# Tuning a minibinder against a bacterial DUF503 protein

The target is a bacterial DUF503 domain-containing protein, and the sequence used here may be just one domain of it. The binding site lies mostly on beta strands, where hydrophobic side chains sit alongside polar and charged ones.

Target sequence: MFYVGVCRVELGIDDNFSLKGKRSIVKRVIDRTRHRFNVAIGEVEDNDVLDRAVLGFAVVGNDRSFVNSCVDKIVNFIDEIGEAPIEDHQIQILSL

The starting binder has 86 residues and three helices, the first two of which face the target.

Starting sequence: MASAEEFFKQVFEIFKEAVKQLSEILGEDDEELLEKFAEFVLKFIIKLMEAGADPEEIRRELKEFVRENKGEYREFMREIEERRRR

Structure prediction before any mutation:
């Protein structure tokens, strides 16, 4: 049996006037997070919206509390990067 | 709110389908190997979503990928497991 934790993170992209600028910010967040945690992460919604980015990430583990803790740590890391504030996030954990 | 619920539904439904297919192909795999493959499947799903694929397209691509790469997956995961022992 193992658990899959999936998280949807909404970032605010302030003071940005181009998709190139947004893409650069989002890429830095994604690249740093992926390298720190070796986590499946990417922009999954609203890719063509200038003032918002929606990231999705997922982790796998055989202990539900560990998976939940990993998700929390990743959310905190994304916030600590400081490139964009987290405006909201949602978490679901599935057991298989 | 509705968008969040749909996101989770899509990810989990597609993921469960892929894991079932792989478990049938791989046979008597230990849970650790299946868990490692599950990580790859999630990365694949997220990359396709990032590229703008809709849920049916993601299902189709993932099913095809699994079929075409099952031999490579077994070999790759075996090598990782061997390196862990050393």
């Amino acid at each position: 049996m193992f658990y899959v934790g999936v998280c949807r993170v909404e970032l605010g992209i302030d003071d940005n006037f181009s998709l190139k600028g947004k893409r650069s910010i989002v890429k830095r967040v994604i690249d740093r997070t992926r390298h720190r945690f070796n986590v499946a992460i990417g922009e999954v919604e609203d890719n063509d919206v200038l003032d918002r980015a929606v990231l999705g990430f997922a982790v796998v583990g055989n202990d539900r509390s560990f998976v939940n803790s990993c998700v929390d740590k990743i959310v905190n890391f994304i916030d600590e990067i400081g490139e964009a504030p987290i405006e909201d996030h949602q978490i679901q954990i599935l057991s298989l | 709110m509705a968008s969040a619920e749909e996101f989770f539904k899509q990810v989990f439904e597609i993921f469960k389908e892929a894991v079932k297919q792989l478990s049938e192909i791989l046979g008597e795999d230990d849970e650790e190997l299946l868990e490692k493959f599950a990580e790859f499947v999630l990365k694949f799903i997220i990359k396709l979503m990032e590229a703008g694929a809709d849920p049916e397209e993601i299902r189709r691509e993932l099913k095809e990928f699994v079929r075409e790469n099952k031999g490579e997956y077994r070999e790759f995961m075996r090598e990782i497991e061997e390196r862990r022992r050393r």

All structures and binding outcomes here are computed, not measured. Each variant adds script-chosen mutations to the baseline, meaning the best design so far.

## 1. E35M

Scoring E35M predicts better binding to the target. On helix 2, the binder's Glu35 rests against target Val60. Methionine keeps that contact and also reaches target Phe2, Gly61 and Asn62. A flexible, uncharged side chain probably suits this partly hydrophobic patch better than a carboxylate does. E35M joins the baseline.

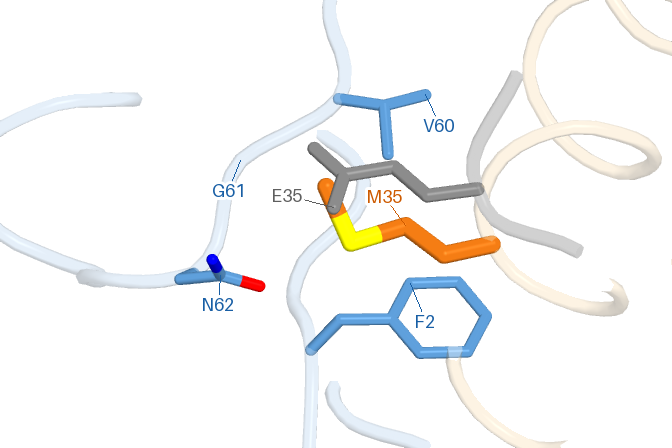
E35M, with the old side chain in gray, the new one in orange, and target Phe2, Val60, Gly61 and Asn62 in blue. Each close-up shows one of several predicted models, with close polar atoms joined by dashes; the discussion ignores those that don't recur across predictions.

## 2. F7I and L42F

With F7I and L42F in place, the binder is expected to bind far worse. In the baseline, its Phe7 lies against target Val6, Arg8 and Val44, and its Leu42 against target Val4 and Ala58. The variant cannot be placed reliably, so a gap at one position or crowding at the other is only a guess. Both mutations are dropped.

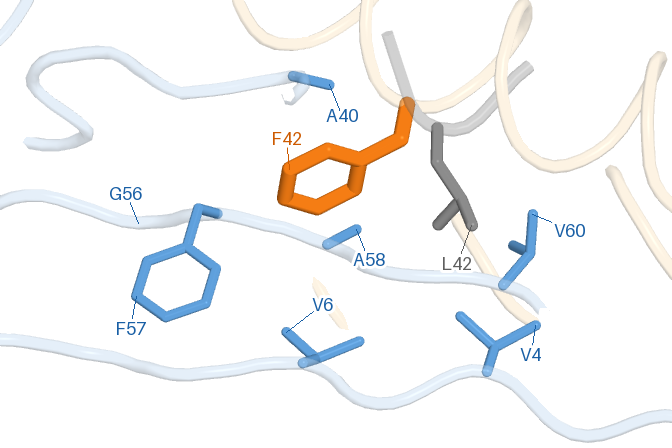
L42F among target residues including Val4, Val6, Ala40 and Ala58.

## 3. S3E and K43R

The predicted outcome of S3E and K43R is a complex of about the same stability. Binder Ser3 only grazes target Arg8 and Glu45. Glutamate forms a salt bridge with the former but sits near the latter's negative charge, so the effects may cancel. Binder Arg43 touches target Ala40 just as lysine does. The baseline stays.

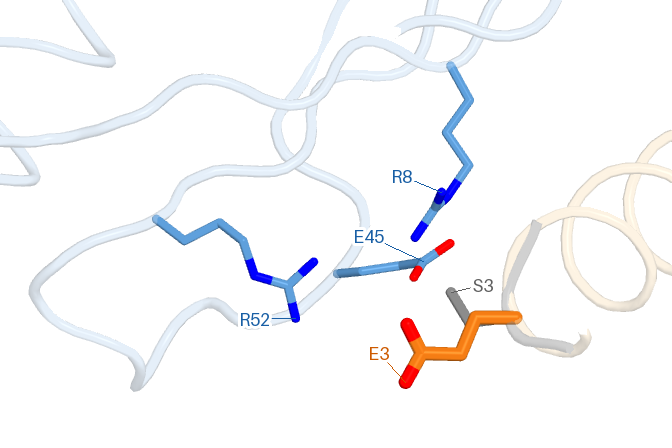
S3E near target Arg8, Glu45 and Arg52.

## 4. F15K

Modelling F15K suggests much poorer binding. The binder's Phe15, on helix 1, nestles against target Val4, Leu94 and Leu96. With lysine, no dependable bound arrangement emerges, probably because burying a charge among these hydrophobic side chains is costly. Phenylalanine stays.

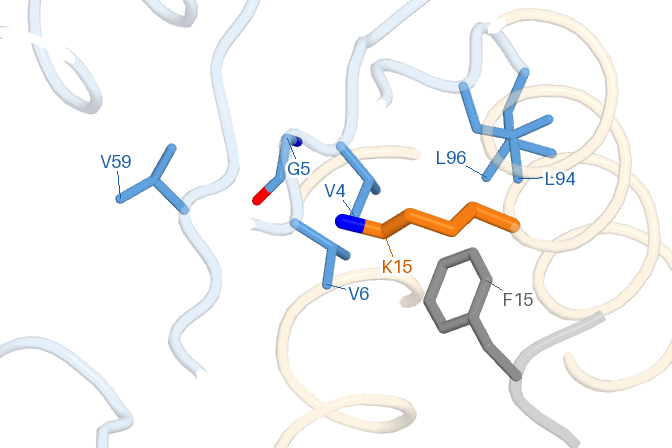
F15K, with the variant laid onto the earlier design's pose, near target Val4, Val6, Leu94 and Leu96.

## 5. A38V and E39I

Carrying A38V and E39I, the binder is predicted to bind far worse. Its Val38 keeps alanine's contact with target Phe2 and adds target Val60, which binder position 39 touches both before and after. Elsewhere, binder Met35 loses target Asn62. These small shifts hardly explain so large a drop, though two adjacent beta-branched residues may strain helix 2. Neither is kept.

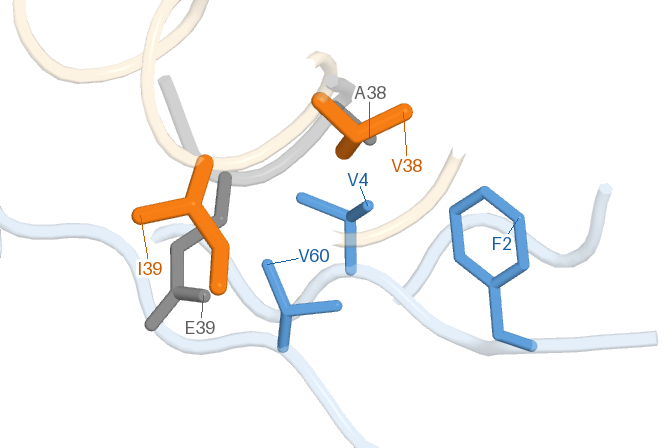
A38V and E39I beside target Phe2, Val4 and Val60.

## 6. R86Q

R86Q leaves the complex's computed stability about where it was. This is the binder's last residue, and neither arginine nor glutamine makes lasting contact with the target, which likely explains the indifference. The baseline stays.

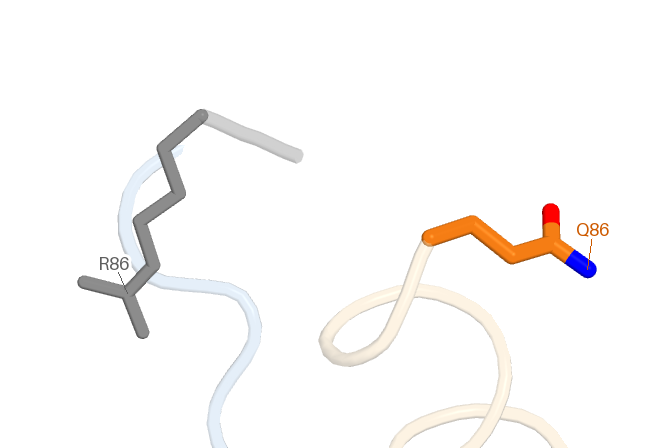
R86Q, with the old binder laid onto the new pose and no target residue close enough to draw.

## 7. E50F

Scoring E50F predicts much weaker binding. Near the end of helix 2, binder Glu50 lies against target Gly42 and hydrogen-bonds to the backbone of target Glu43. Phenylalanine's side chain cannot make that bond, which may be why the variant finds no convincing position on the target. It is discarded.

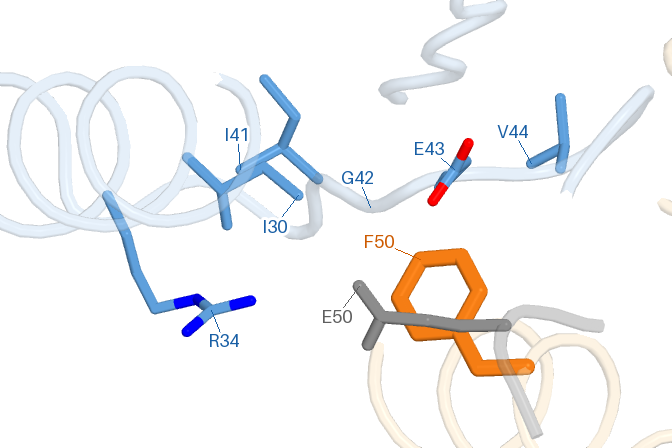
E50F near target Ile41, Gly42, Glu43 and Val44.

## 8. F7W

With F7W in place, the binder is expected to bind about as well as before. Tryptophan keeps the contacts with target Val6, Arg8 and Val44 and extends to Glu45 and Gly56. However, binder Val11 loses target Val6, perhaps offsetting the larger ring's reach. The baseline keeps Phe7.

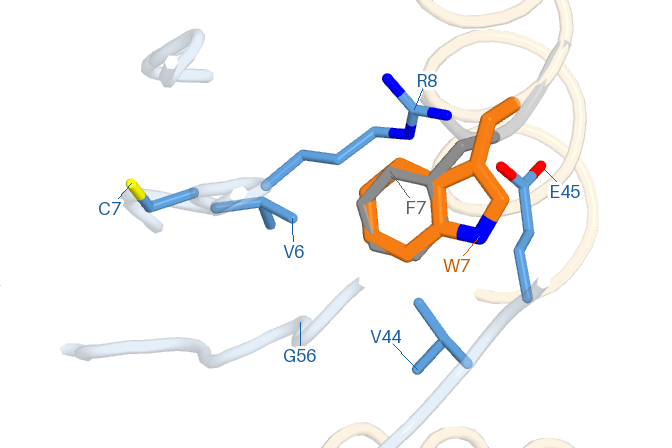
F7W among target Val6, Arg8, Val44, Glu45 and Gly56.

## 9. F8S and M49L

The modelled outcome of F8S and M49L is a greatly destabilized complex. Binder Phe8 spans target Val6, Gln90, Ile91 and Gln92, whereas serine reaches only Gln92. Binder Leu49 keeps methionine's contact with target Val44, and other contacts come and go across the interface. The missing ring is a plausible cause, but this pair does not isolate it. Both mutations are dropped.

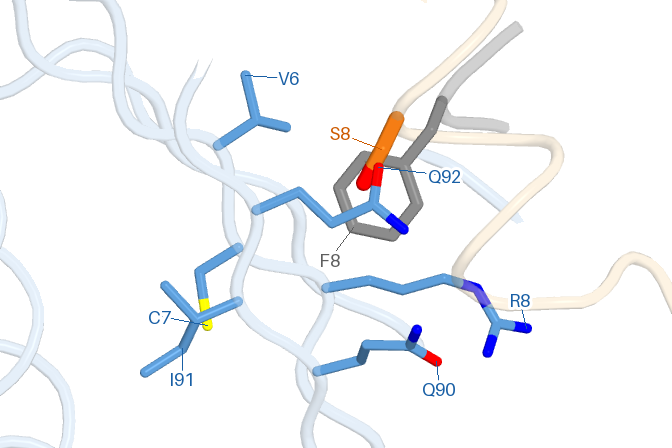
F8S facing target Val6, Gln90, Ile91 and Gln92.

## 10. I46F and E50H

Modelling I46F with E50H suggests better binding. Binder Ile46 touches target Ala40, Ile41 and Phe57, and phenylalanine adds Val44, Gly56 and Ala58, apparently covering the strands more fully.

Binder His50 keeps the contact with target Gly42 and the hydrogen bond to target Glu43's backbone, while its own backbone bonds to target Glu43 and Asn47. Unlike phenylalanine at this position, histidine offers a ring that can hydrogen-bond. Binder Lys43 also gains a hydrogen bond to target Asn38. Both mutations enter the baseline, with their separate contributions unknown.

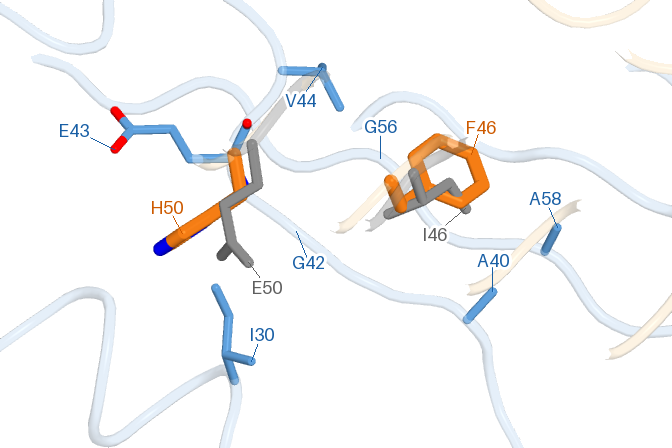
I46F and E50H with target Ala40, Gly42, Glu43, Val44, Gly56 and Ala58.

## 11. F8L

With F8L, the binder is predicted to bind worse. Leucine holds on to target Val6 and Gln92 but gives up Gln90 and Ile91. Being hydrophobic seems insufficient here without the breadth of the ring. The baseline keeps Phe8.

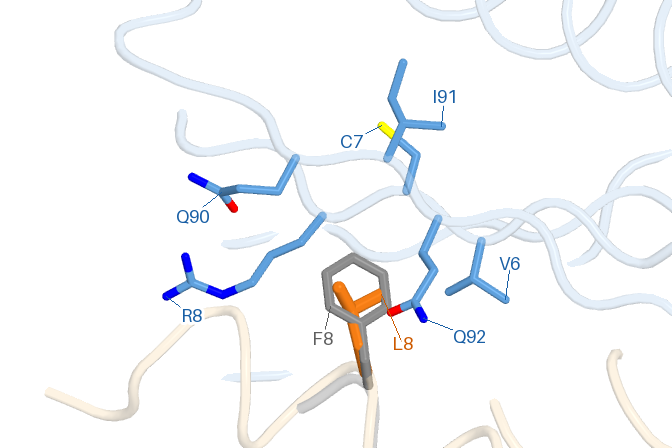
F8L facing target Val6, Gln90, Ile91 and Gln92.

## 12. E39K and A51E

Together, E39K and A51E leave the complex's predicted stability essentially unchanged. Binder position 39 leans on target Val60 with either charge, presumably through the side chain's hydrocarbon stem. Binder position 51 has no persistent target contact before or after. The baseline stays.

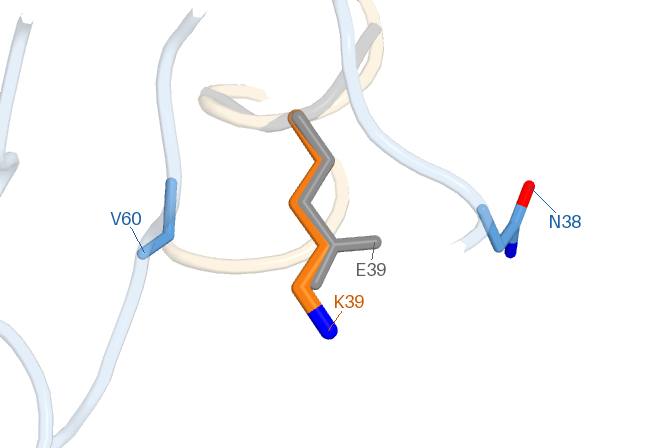
E39K beside target Asn38 and Val60.

## 13. K36E and M49F

Scoring K36E with M49F predicts little change in binding. Binder position 36 makes no lasting target contact in either form. Binder Phe49 touches target Val44 as methionine does, but the position's backbone hydrogen bond to target Asn47 disappears. This variant is not carried forward.

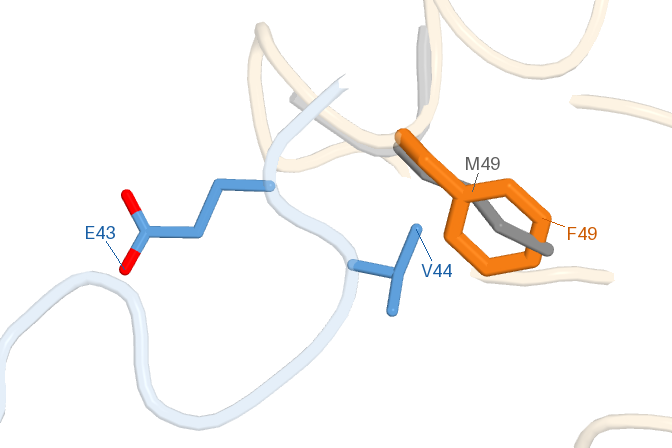
M49F beside target Glu43 and Val44.

## 14. V11W and K43L

With V11W and K43L in place, the binder is expected to bind worse. Its Trp11 reaches target Val4 as well as Val6, and its Ser3 gains a hydrogen bond to target Glu45. Binder Leu43 still touches target Ala40 but loses lysine's hydrogen bond to target Asn38. That loss or tryptophan's bulk could be responsible. Neither mutation is kept.

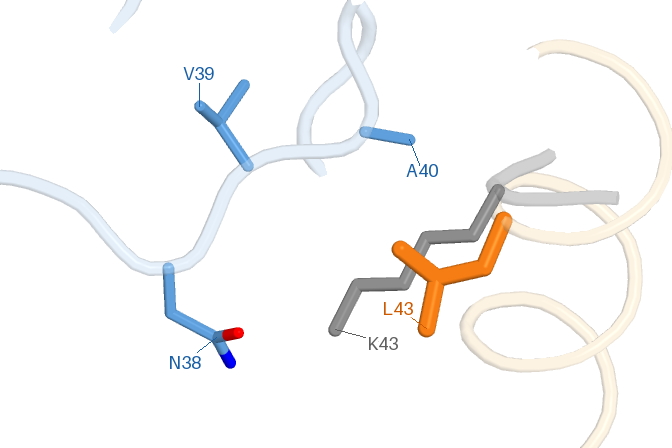
K43L near target Asn38, Val39 and Ala40.

## 15. A2S and M49F

The computed outcome of A2S and M49F is a more stable complex. Binder Ala2 only brushes target Arg8 and Glu45, and serine has no lasting contact. Binder Phe49 again keeps target Val44 and loses the backbone bond to target Asn47. The contacts do not explain the gain, and since M49F makes little difference when paired with K36E, it cannot simply take the credit. Both mutations join the baseline.

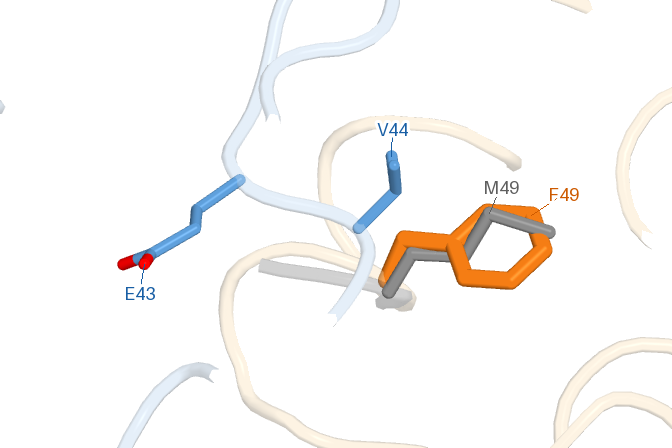
M49F with target Glu43 and Val44.

## 16. G52N

Modelling G52N suggests far poorer binding. Binder Gly52, in the loop after helix 2, only skims target Asn47, yet the variant has no trustworthy bound arrangement. Glycine may allow a turn or a close approach that asparagine hinders. The baseline keeps it.

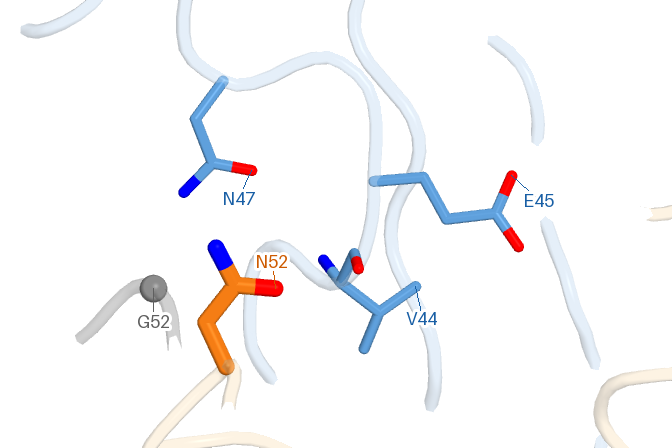
G52N near target Val44, Glu45 and Asn47.

## 17. E39K

With E39K alone, the binder is predicted to bind about the same. In the current baseline, its Glu39 hydrogen-bonds to target Asn38 and rests on target Val60. Lysine keeps only the Val60 contact, which suggests that this hydrogen bond is dispensable. The baseline stays.

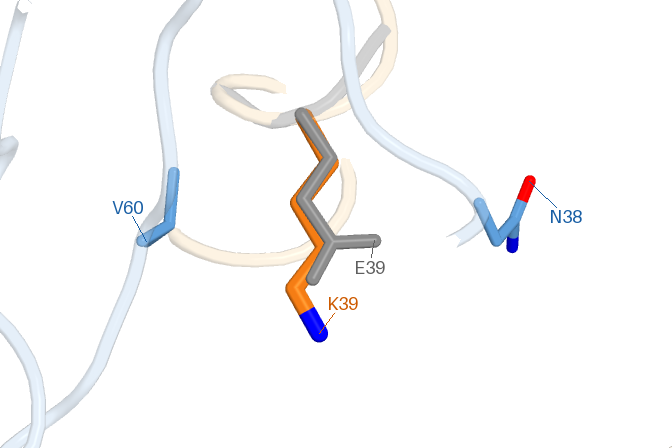
E39K with target Asn38 and Val60.

## 18. E39K and E75R

E39K with E75R leaves the modelled complex about as stable as before. Binder Lys39 again retains target Val60 without the bond to target Asn38. Binder position 75, on helix 3, makes no regular target contact with either charge. Neither mutation is adopted.

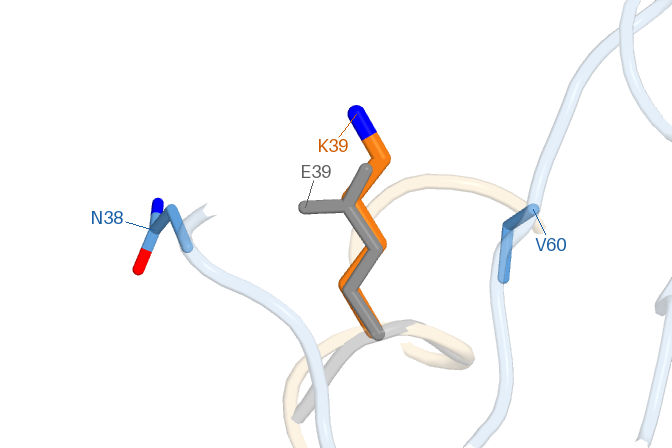
E39K next to target Asn38 and Val60.

## 19. E13R and E31V

Scoring E13R with E31V predicts much poorer binding. Binder position 13 has no lasting target contact either way. Binder Glu31 lies against target Met1 and hydrogen-bonds to its backbone, whereas valine merely grazes target Phe2 and Asn62.

Although binder Val19 gains target Phe2, binder Phe15 loses target Leu94 and binder His50 loses its bonds to target Glu43. Removing a polar anchor may shift the whole binder, but E13R could also contribute. Both are dropped.

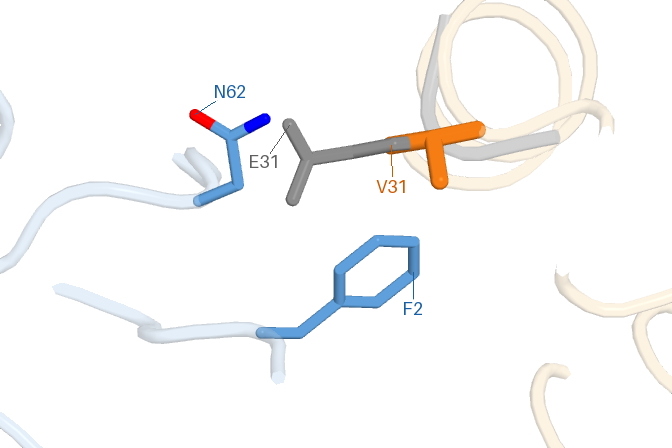
E31V near target Phe2 and Asn62, with the old binder laid onto the new pose.

## The final design

The best design is variant 15, which carries A2S, E35M, I46F, M49F and E50H. It is predicted to bind far better than the starting binder, with a confidently modelled interface.

Final sequence: MSSAEEFFKQVFEIFKEAVKQLSEILGEDDEELLMKFAEFVLKFIFKLFHAGADPEEIRRELKEFVRENKGEYREFMREIEERRRR

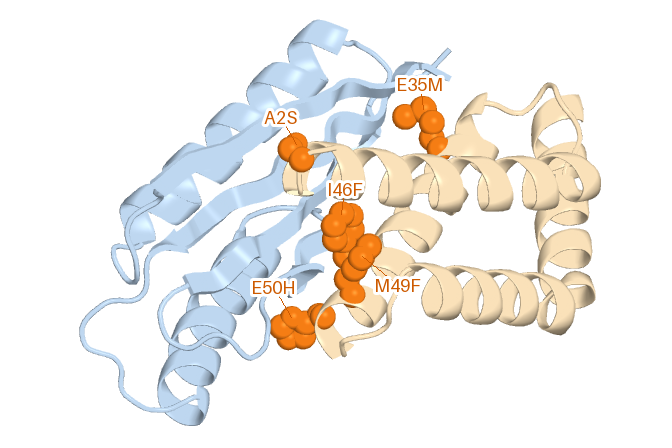
The whole final complex, with the target in pale blue, the binder in pale orange and side chains that differ from the start as orange spheres.

## What this target wants from a binder

The predictions favor broad hydrophobic coverage of the target's strands. On helix 1, that means aromatic rings at binder positions 7, 8, 12 and 15, over target Val4, Val6, Leu94 and their neighbours. Single mutations support Phe8 and Phe15 most directly, while position 7 also accepts tryptophan and Phe12 is untested. On helix 2, the favored design places Met35 by target Phe2 and Val60, Leu42 by target Val4 and Ala58, Phe46 across the strands around target Ala40 and Phe57, and Phe49 on target Val44.

The predictions also favor hydrogen-bonding side chains toward both ends of helix 2, where binder Glu31 and His50 meet the backbones of target Met1 and Glu43. Binder position 39 takes either glutamate or lysine, and position 43 lysine or arginine.

They argue against a charge at binder position 15, a smaller side chain at 8, a nonpolar ring at 50 and replacing Gly52. The pairs F7I with L42F, A38V with E39I, V11W with K43L, and E13R with E31V are also expected to weaken binding, though which member of each is responsible remains open.